The target is a four-helix bundle protein from a Candidatus Amesbacteria bacterium, and the binder is an antibody Fv.

Target sequence: MVNRYEDLEIYQISVEIAIEVYKLTKRFPKEETYGIVDQLKRAVTSIGANMAEGFGRFYYKDKLVFFYHSRGSLFEVQHFLEISYRIGYITEEEKTNLFSKLNNLSVKLNNFISSIGKQGT

Starting design: VH: QVQLQQPGAELVKPGASVKLSCKASGYTIADYPMNWVKQRPGQGLEWIGNVDLIIGLINYNEKFKNKATLTVDTSSSTAYMQLSSLTSDDSAFYYCVRMDLGILDYWGQGTLVTVSA VL: EIVMTQAAPSVPVTPGESVSISCRSSKSLVSSEGYNMLNWFLQRPGQSPQLLIYRGSNRFSGVPDRFSGSGSETAFTLRTSRVEAEDVGVYYCMQGLKVPITFGSGTKLELK

Predicted structure:
């Protein structure tokens, strides 16, 4: 039984990914500070932030909305990482490593959403 | 008929622990989160926390996270709340309450805990 | 946490009169689906609380239709028409939106 959002496995994974993205973006060109770097940081931190908000919501359908937003932010991170690869800011290996972690998080997040959805009508 | 059965009273000494029971009947206890509420005599209501077996979560009011421990035994259809390190401030009625889709629909009759030397 | 305020600690009434009880929240109680997550309970003398109204305006099963709830976001009203002796007790509002769940201080309905 989980009694704090910090103890959710999906939350812990989201924080690990966010830290990796923050480290990765340090090598991006300075002109991207308010461009793709800002977009990546906003999206990747939103994954965990929405999990924390959903955890604190008492009503199941309200929980679902926030966990759906977390999933949407996960896809947004993948989008910006793909662009970052194609314009040469990250290597194929760096993209593949992060996508592996994001896909693993996506599976676990979808399982959690499914369990809430069985009760949320 | 949904019913939540609680013992009427518990007399306990300061510093001890007590484990309050709430026997559910008329429904499957695992399908509805169980909540606990404190009411000091003649005073208002305070939510302590709940156990949600459906999604595997326990929620505690921060005020009670070091005081109360919530569990559910599905085989006996009984929810429990253990109160530790009892003081006179813990003397109160304690209700168990079923939750259905975010509403507290059925209440137990409450257990009066009296902490007295 | 969301603070629930019931400004009137008691309301004296004559049997057969209509009465309104007010509740305010420190933050909006509107859920992501647009529901007002506000509930009303009655605690009769010597009894546990019982649910009257959920989600601002919905009567719970078995509650007489003389009870109605209204309001939205931060301001809510419970109304009862033609008050009966069995309506005596303390009325509590509760927010069911965010942990920790919080109650108003209660409004006692007393017969004159």

Numbering runs sequentially along each chain and follows no antibody scheme. The site centres on the target's Arg57, Phe58, Tyr59 and Tyr60, where a loop enters a helix. Beside them lie the target's N-terminus and its stretch from Phe112 to Gly120. All structures and effects here come from computational prediction, not measurement.

## Heavy-chain I54V

Basically, heavy-chain I54V leaves predicted binding about where it was. Valine shortens this CDR-H2 side chain by one carbon. Neither design docks convincingly, so contacts cannot be compared, and the starting design remains the parent sequence.

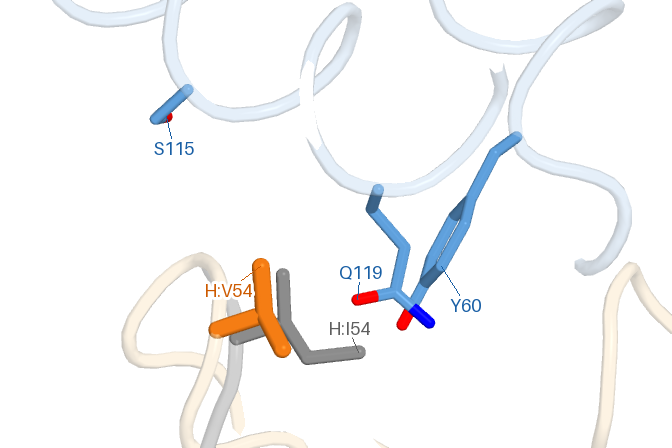
Heavy-chain I54V, with the old side chain gray, the new one orange, and target Tyr60, Ser115 and Gln119 blue. Only one of the repeated predictions is pictured each time, with dashes for its possible hydrogen bonds; only those that persist from model to model count as bonds in the text.

## Heavy-chain P33I + light-chain S32E

Given heavy-chain P33I + light-chain S32E, the variant is expected to fall short of the parent sequence. The pair removes a rigid proline from CDR-H1 and adds an acid to CDR-L1. Their effects cannot be separated, and the binder's placement stays uncertain.

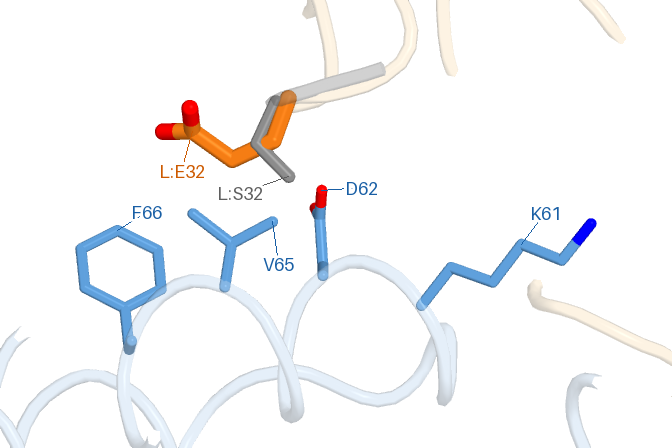
Light-chain S32E with target Lys61, Asp62, Val65 and Phe66.

## Heavy-chain D52P + light-chain S32D

With heavy-chain D52P + light-chain S32D installed, the Fv is predicted to be an inferior binder. CDR-H2 trades an acid for proline while CDR-L1 gains an acid. No reliable pose explains the decline, and neither replacement is kept.

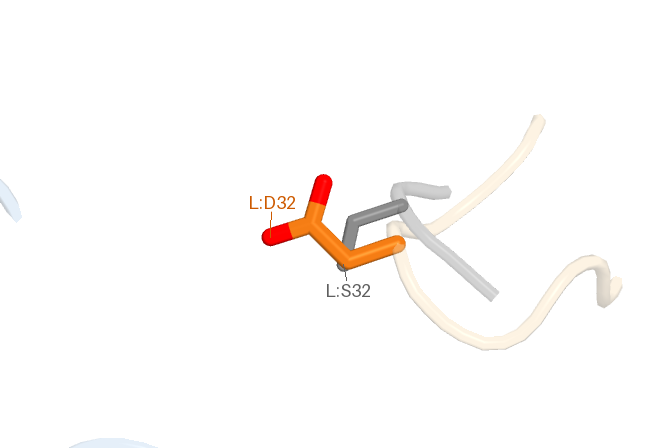
Light-chain S32D, with the old binder laid onto the new pose and no target residue near enough to draw.

## Heavy-chain I55F + light-chain K98D

Heavy-chain I55F + light-chain K98D pushes predicted binding downward. One puts an aromatic ring in CDR-H2, and the other reverses a charge in CDR-L3. Docking is still unresolved, and neither can be blamed individually.

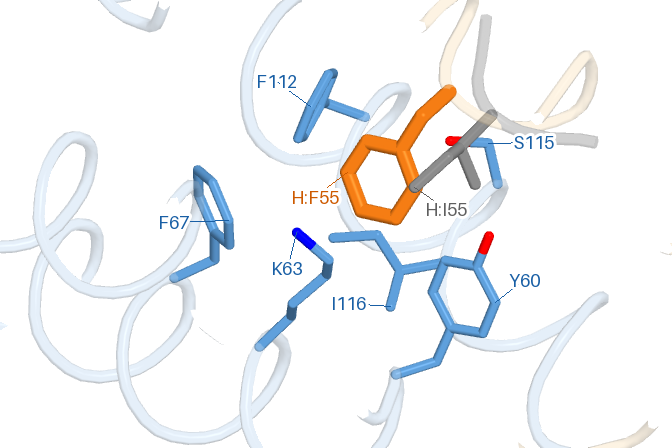
Heavy-chain I55F with target Tyr60, Lys63, Phe112 and Ile116.

## Heavy-chain I54R + L101D

Given heavy-chain I54R + L101D, the variant is expected to far surpass the parent sequence. A credible pose now appears. In CDR-H2, Arg54 rests against target Tyr60 and Gln119. In CDR-H3, Asp101 lies against target Tyr59 and hydrogen-bonds to the backbone of target Tyr60.

Both replacements exchange a hydrophobic side chain for a charged one, which plausibly suits a surface mixing aromatic rings with exposed polar groups. The credit belongs to the pair, and both are carried forward.

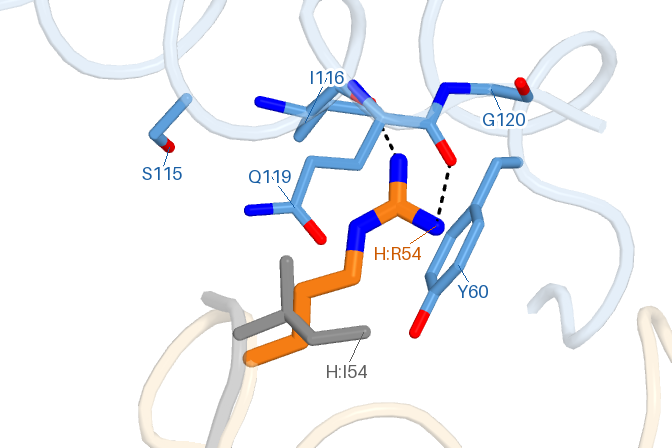
Heavy-chain I54R with target Tyr60, Ile116 and Gln119.

## Heavy-chain L57M

With heavy-chain L57M installed, the Fv is modelled as a roughly equivalent binder. This CDR-H2 leucine touches target Val2 and Phe55, whereas methionine keeps only Phe55. Either hydrophobic side chain seems adequate, and leucine stays.

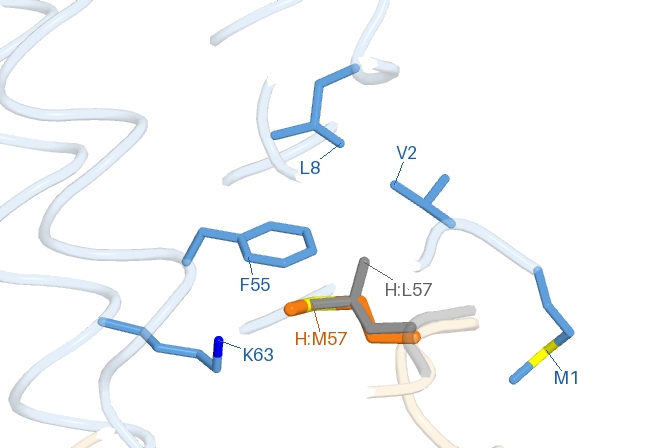
Heavy-chain L57M with target Met1, Val2 and Phe55.

## Light-chain L97F

Light-chain L97F pushes predicted binding upward. This CDR-L3 position keeps its backbone hydrogen bond to the backbone of target Phe58, and the new ring adds packing against target Arg57, perhaps a cation–π interaction.

Next door, light-chain Lys98 loses a salt bridge to target Glu53 but also escapes the like charge of target Arg57. Light-chain Ser32 stops packing against target Asp62. The added packing and relieved repulsion may outweigh those losses. Phe97 joins the parent sequence.

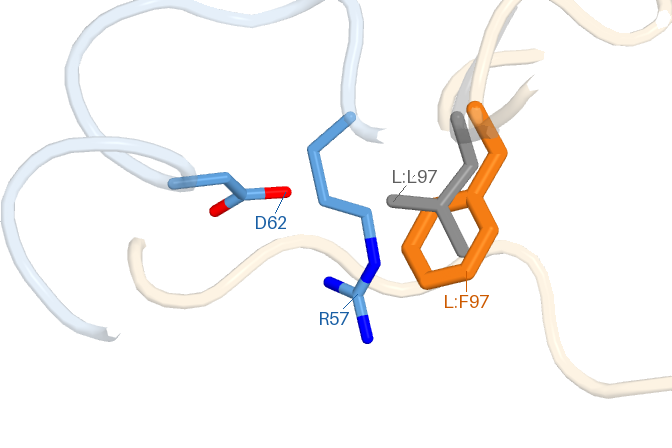
Light-chain L97F with target Arg57 and Asp62.

## Heavy-chain D52R

Given heavy-chain D52R, the variant is expected to fall far short of the parent sequence. Asp52 in CDR-H2 hydrogen-bonds to target Tyr60 and sits against it. With arginine, the binder can no longer be placed reliably, suggesting that a long, positive side chain does not fit here.

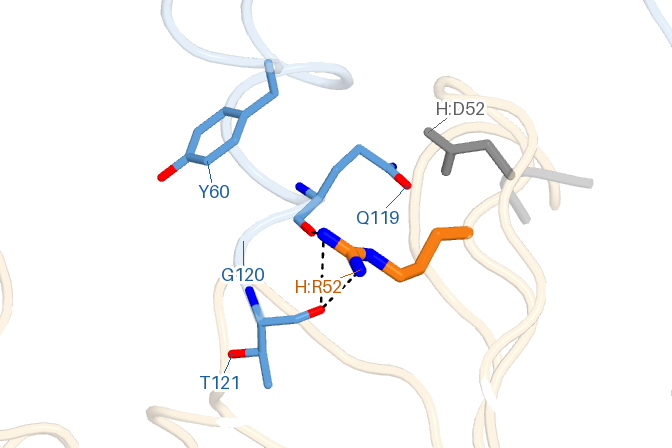
Heavy-chain D52R with target Tyr60, Gln119 and Gly120.

## Light-chain S31R

With light-chain S31R installed, the Fv is predicted to be a much poorer binder. Both side chains contact target Tyr59, but with arginine present, light-chain Tyr35 and Met37 lose their hold on that residue. The added bulk probably disrupts the way CDR-L1 cradles the ring.

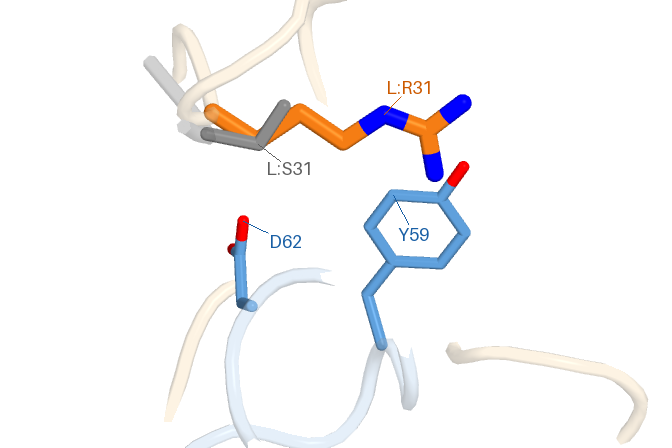
Light-chain S31R with target Tyr59 and Asp62.

## Heavy-chain L57R + G102S

Heavy-chain L57R + G102S drives predicted binding sharply downward, leaving no trustworthy pose. Arginine brings charge to a position that faces hydrophobic target Val2 and Phe55. Serine adds a side chain where the CDR-H3 glycine only grazes target Phe58. Either replacement, or both, could be responsible.

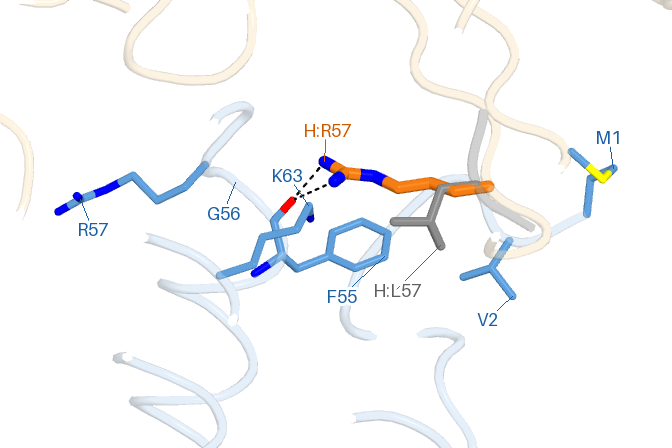
Heavy-chain L57R with target Val2, Phe55 and Lys63.

## Heavy-chain N50Y

Given heavy-chain N50Y, the variant is expected to bind less well than the parent sequence. Tyrosine turns a glancing CDR-H2 contact with target Phe58 into real packing. Heavy-chain Leu57 also reaches target Phe112, and light-chain Lys98 regains its bridge to target Glu53.

However, heavy-chain Trp47 loses target Phe58, heavy-chain Ile55 loses target Lys63, and heavy-chain Asp101 loses its bond to the target Tyr60 backbone. The ring appears to displace more useful contacts than it creates.

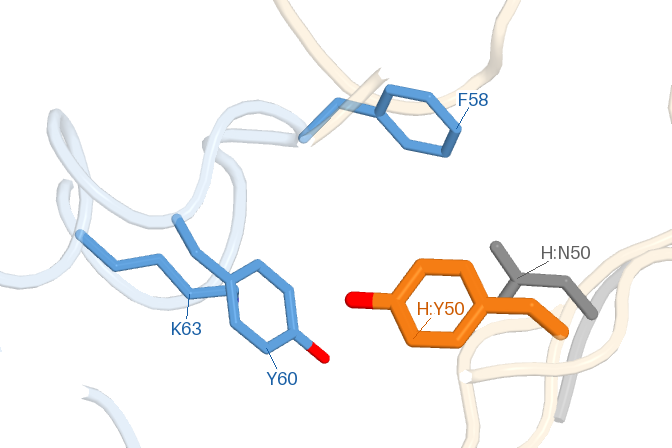
Heavy-chain N50Y with target Phe58, Tyr60 and Lys63.

## Heavy-chain D52N

With heavy-chain D52N installed, the Fv is modelled as an inferior binder. The neutral amide hydrogen-bonds to target Gln119 instead of Tyr60, and heavy-chain Asp101 shifts its hydrogen bond from the target Tyr60 backbone to Tyr59. Light-chain Glu33 loses its packing against target Tyr59 and its salt bridge to target Lys61.

New contacts from heavy-chain Pro33 and Leu57, to target Gln119 and Phe112 respectively, do not compensate. Since size hardly changes, the carboxylate itself seems to matter.

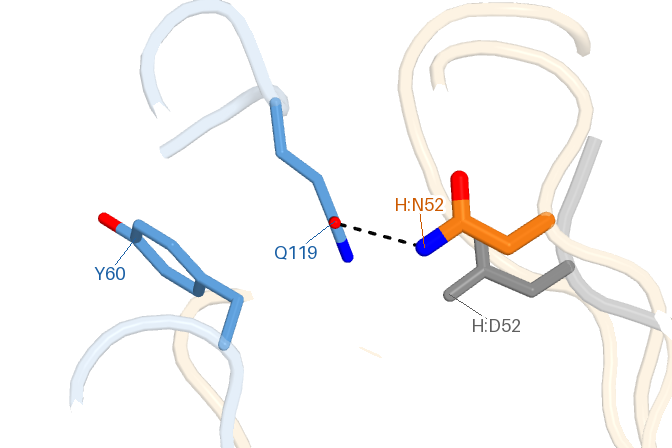
Heavy-chain D52N with target Tyr60 and Gln119.

## Light-chain E33D

Basically, light-chain E33D moves predicted binding upward. The shorter CDR-L1 acid keeps the hydrogen bond and packing with target Tyr59 and the salt bridge to target Lys61, shedding only its packing against that lysine. The contacts alone do not explain the gain, though a less flexible side chain may cost less to hold in place. Asp33 is carried forward.

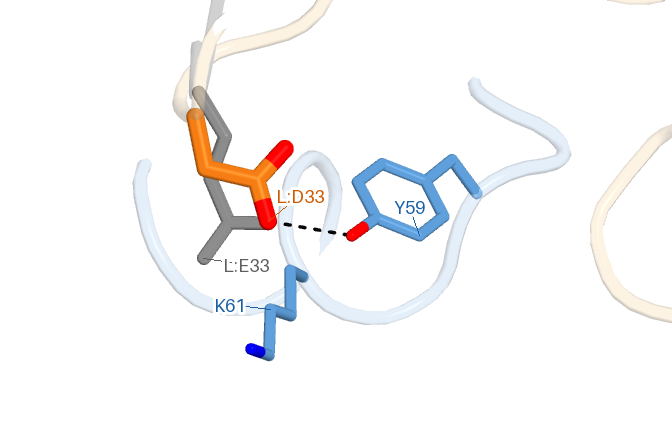
Light-chain E33D with target Tyr59 and Lys61.

## Light-chain M37R

Given light-chain M37R, the variant is expected to trail the parent sequence. Arginine touches target Tyr59 as methionine does, and light-chain Ser31 gains a hydrogen bond to target Asp62. Yet light-chain Tyr35 again comes away from target Tyr59, which suggests that the collective fit of CDR-L1 matters more than an extra polar contact.

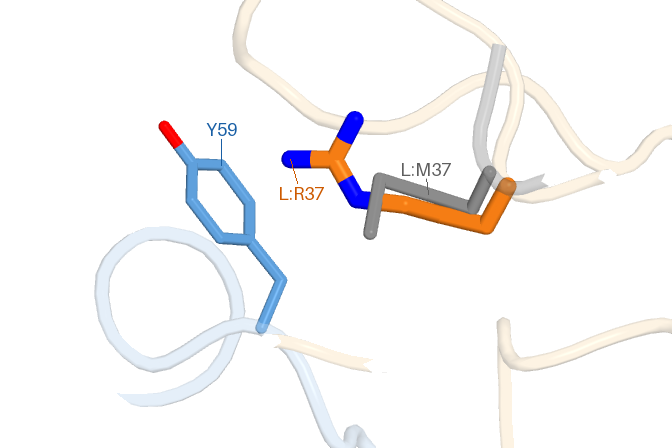
Light-chain M37R with target Tyr59.

## Light-chain K98Q

With light-chain K98Q installed, the Fv is predicted to be a comparable binder. Lysine lies against target Arg57, while glutamine merely brushes target Gly56, Arg57 and Phe58. Neither the charge nor that packing looks essential, and the parent sequence stands.

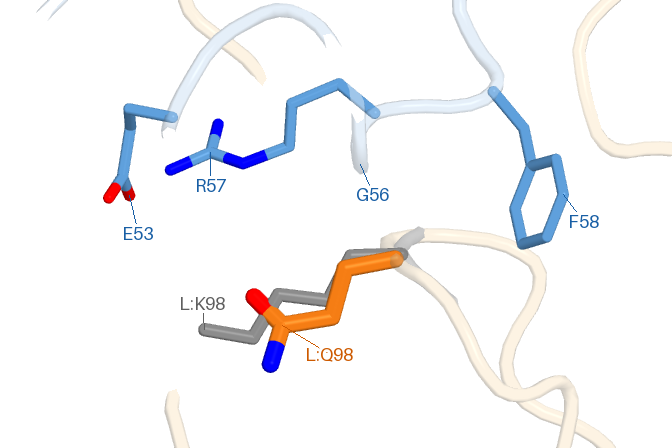
Light-chain K98Q with target Glu53, Gly56, Arg57 and Phe58.

## Light-chain K98H

Light-chain K98H leaves predicted binding essentially unmoved. Histidine contacts target Gly56 in place of Arg57, and light-chain Asp33 loses its salt bridge to target Lys61 without an evident net cost. Position 98 again looks tolerant, and lysine stays.

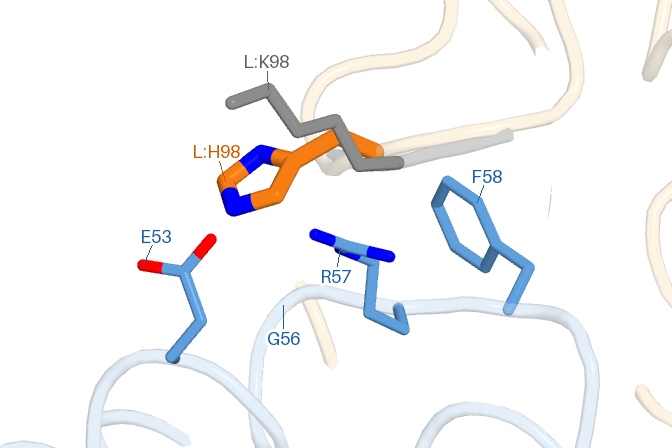
Light-chain K98H with target Glu53, Gly56, Arg57 and Phe58.

## The resulting design and the target's preferences

The best design carries heavy-chain I54R + L101D and light-chain E33D + L97F. It is predicted to bind far better than the start, with moderate confidence in the modelled interface.

Final design: VH: QVQLQQPGAELVKPGASVKLSCKASGYTIADYPMNWVKQRPGQGLEWIGNVDLRIGLINYNEKFKNKATLTVDTSSSTAYMQLSSLTSDDSAFYYCVRMDDGILDYWGQGTLVTVSA VL: EIVMTQAAPSVPVTPGESVSISCRSSKSLVSSDGYNMLNWFLQRPGQSPQLLIYRGSNRFSGVPDRFSGSGSETAFTLRTSRVEAEDVGVYYCMQGFKVPITFGSGTKLELK

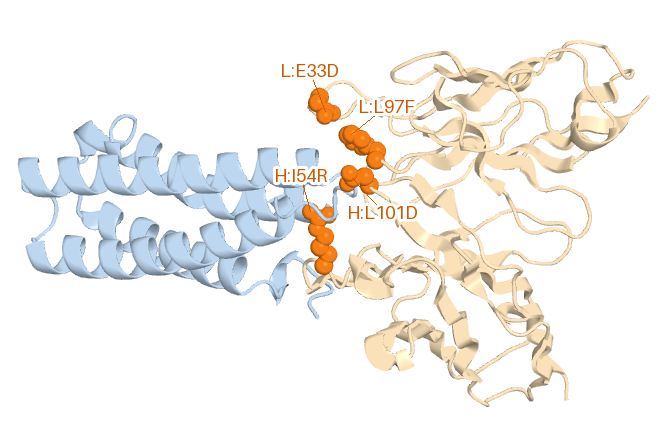
The whole final complex, with the target pale blue, the binder pale orange, and side chains that differ from the start as orange spheres.

The predictions favor a binder that surrounds the target's three consecutive aromatic residues. Target Phe58 takes hydrophobic packing from heavy-chain Trp47 and Met99 and light-chain Val99 and Ile101. Target Tyr59 sits among light-chain Ser31, Asp33, Tyr35 and Met37, with the shorter acid preferred at 33. Target Tyr60 is best served by a carboxylate at heavy-chain 52 and the jointly introduced heavy-chain Arg54 and Asp101. That arginine also hydrogen-bonds to the backbone of target Ile116 and Lys118.

Around this core, the models favor an aromatic ring at light-chain 97 against target Arg57, and accept leucine or methionine at heavy-chain 57 against target Phe55. Backbone hydrogen bonds tie CDR-H2 to target Val2 and CDR-L3 to target Gly56 and Phe58. Light-chain 98 has room for variation.

The predictions argue against arginine at light-chain 31 or 37, tyrosine at heavy-chain 50, and loss of the acid at heavy-chain 52. An added contact tends not to pay when it disturbs the existing fit around target Phe58, Tyr59 and Tyr60.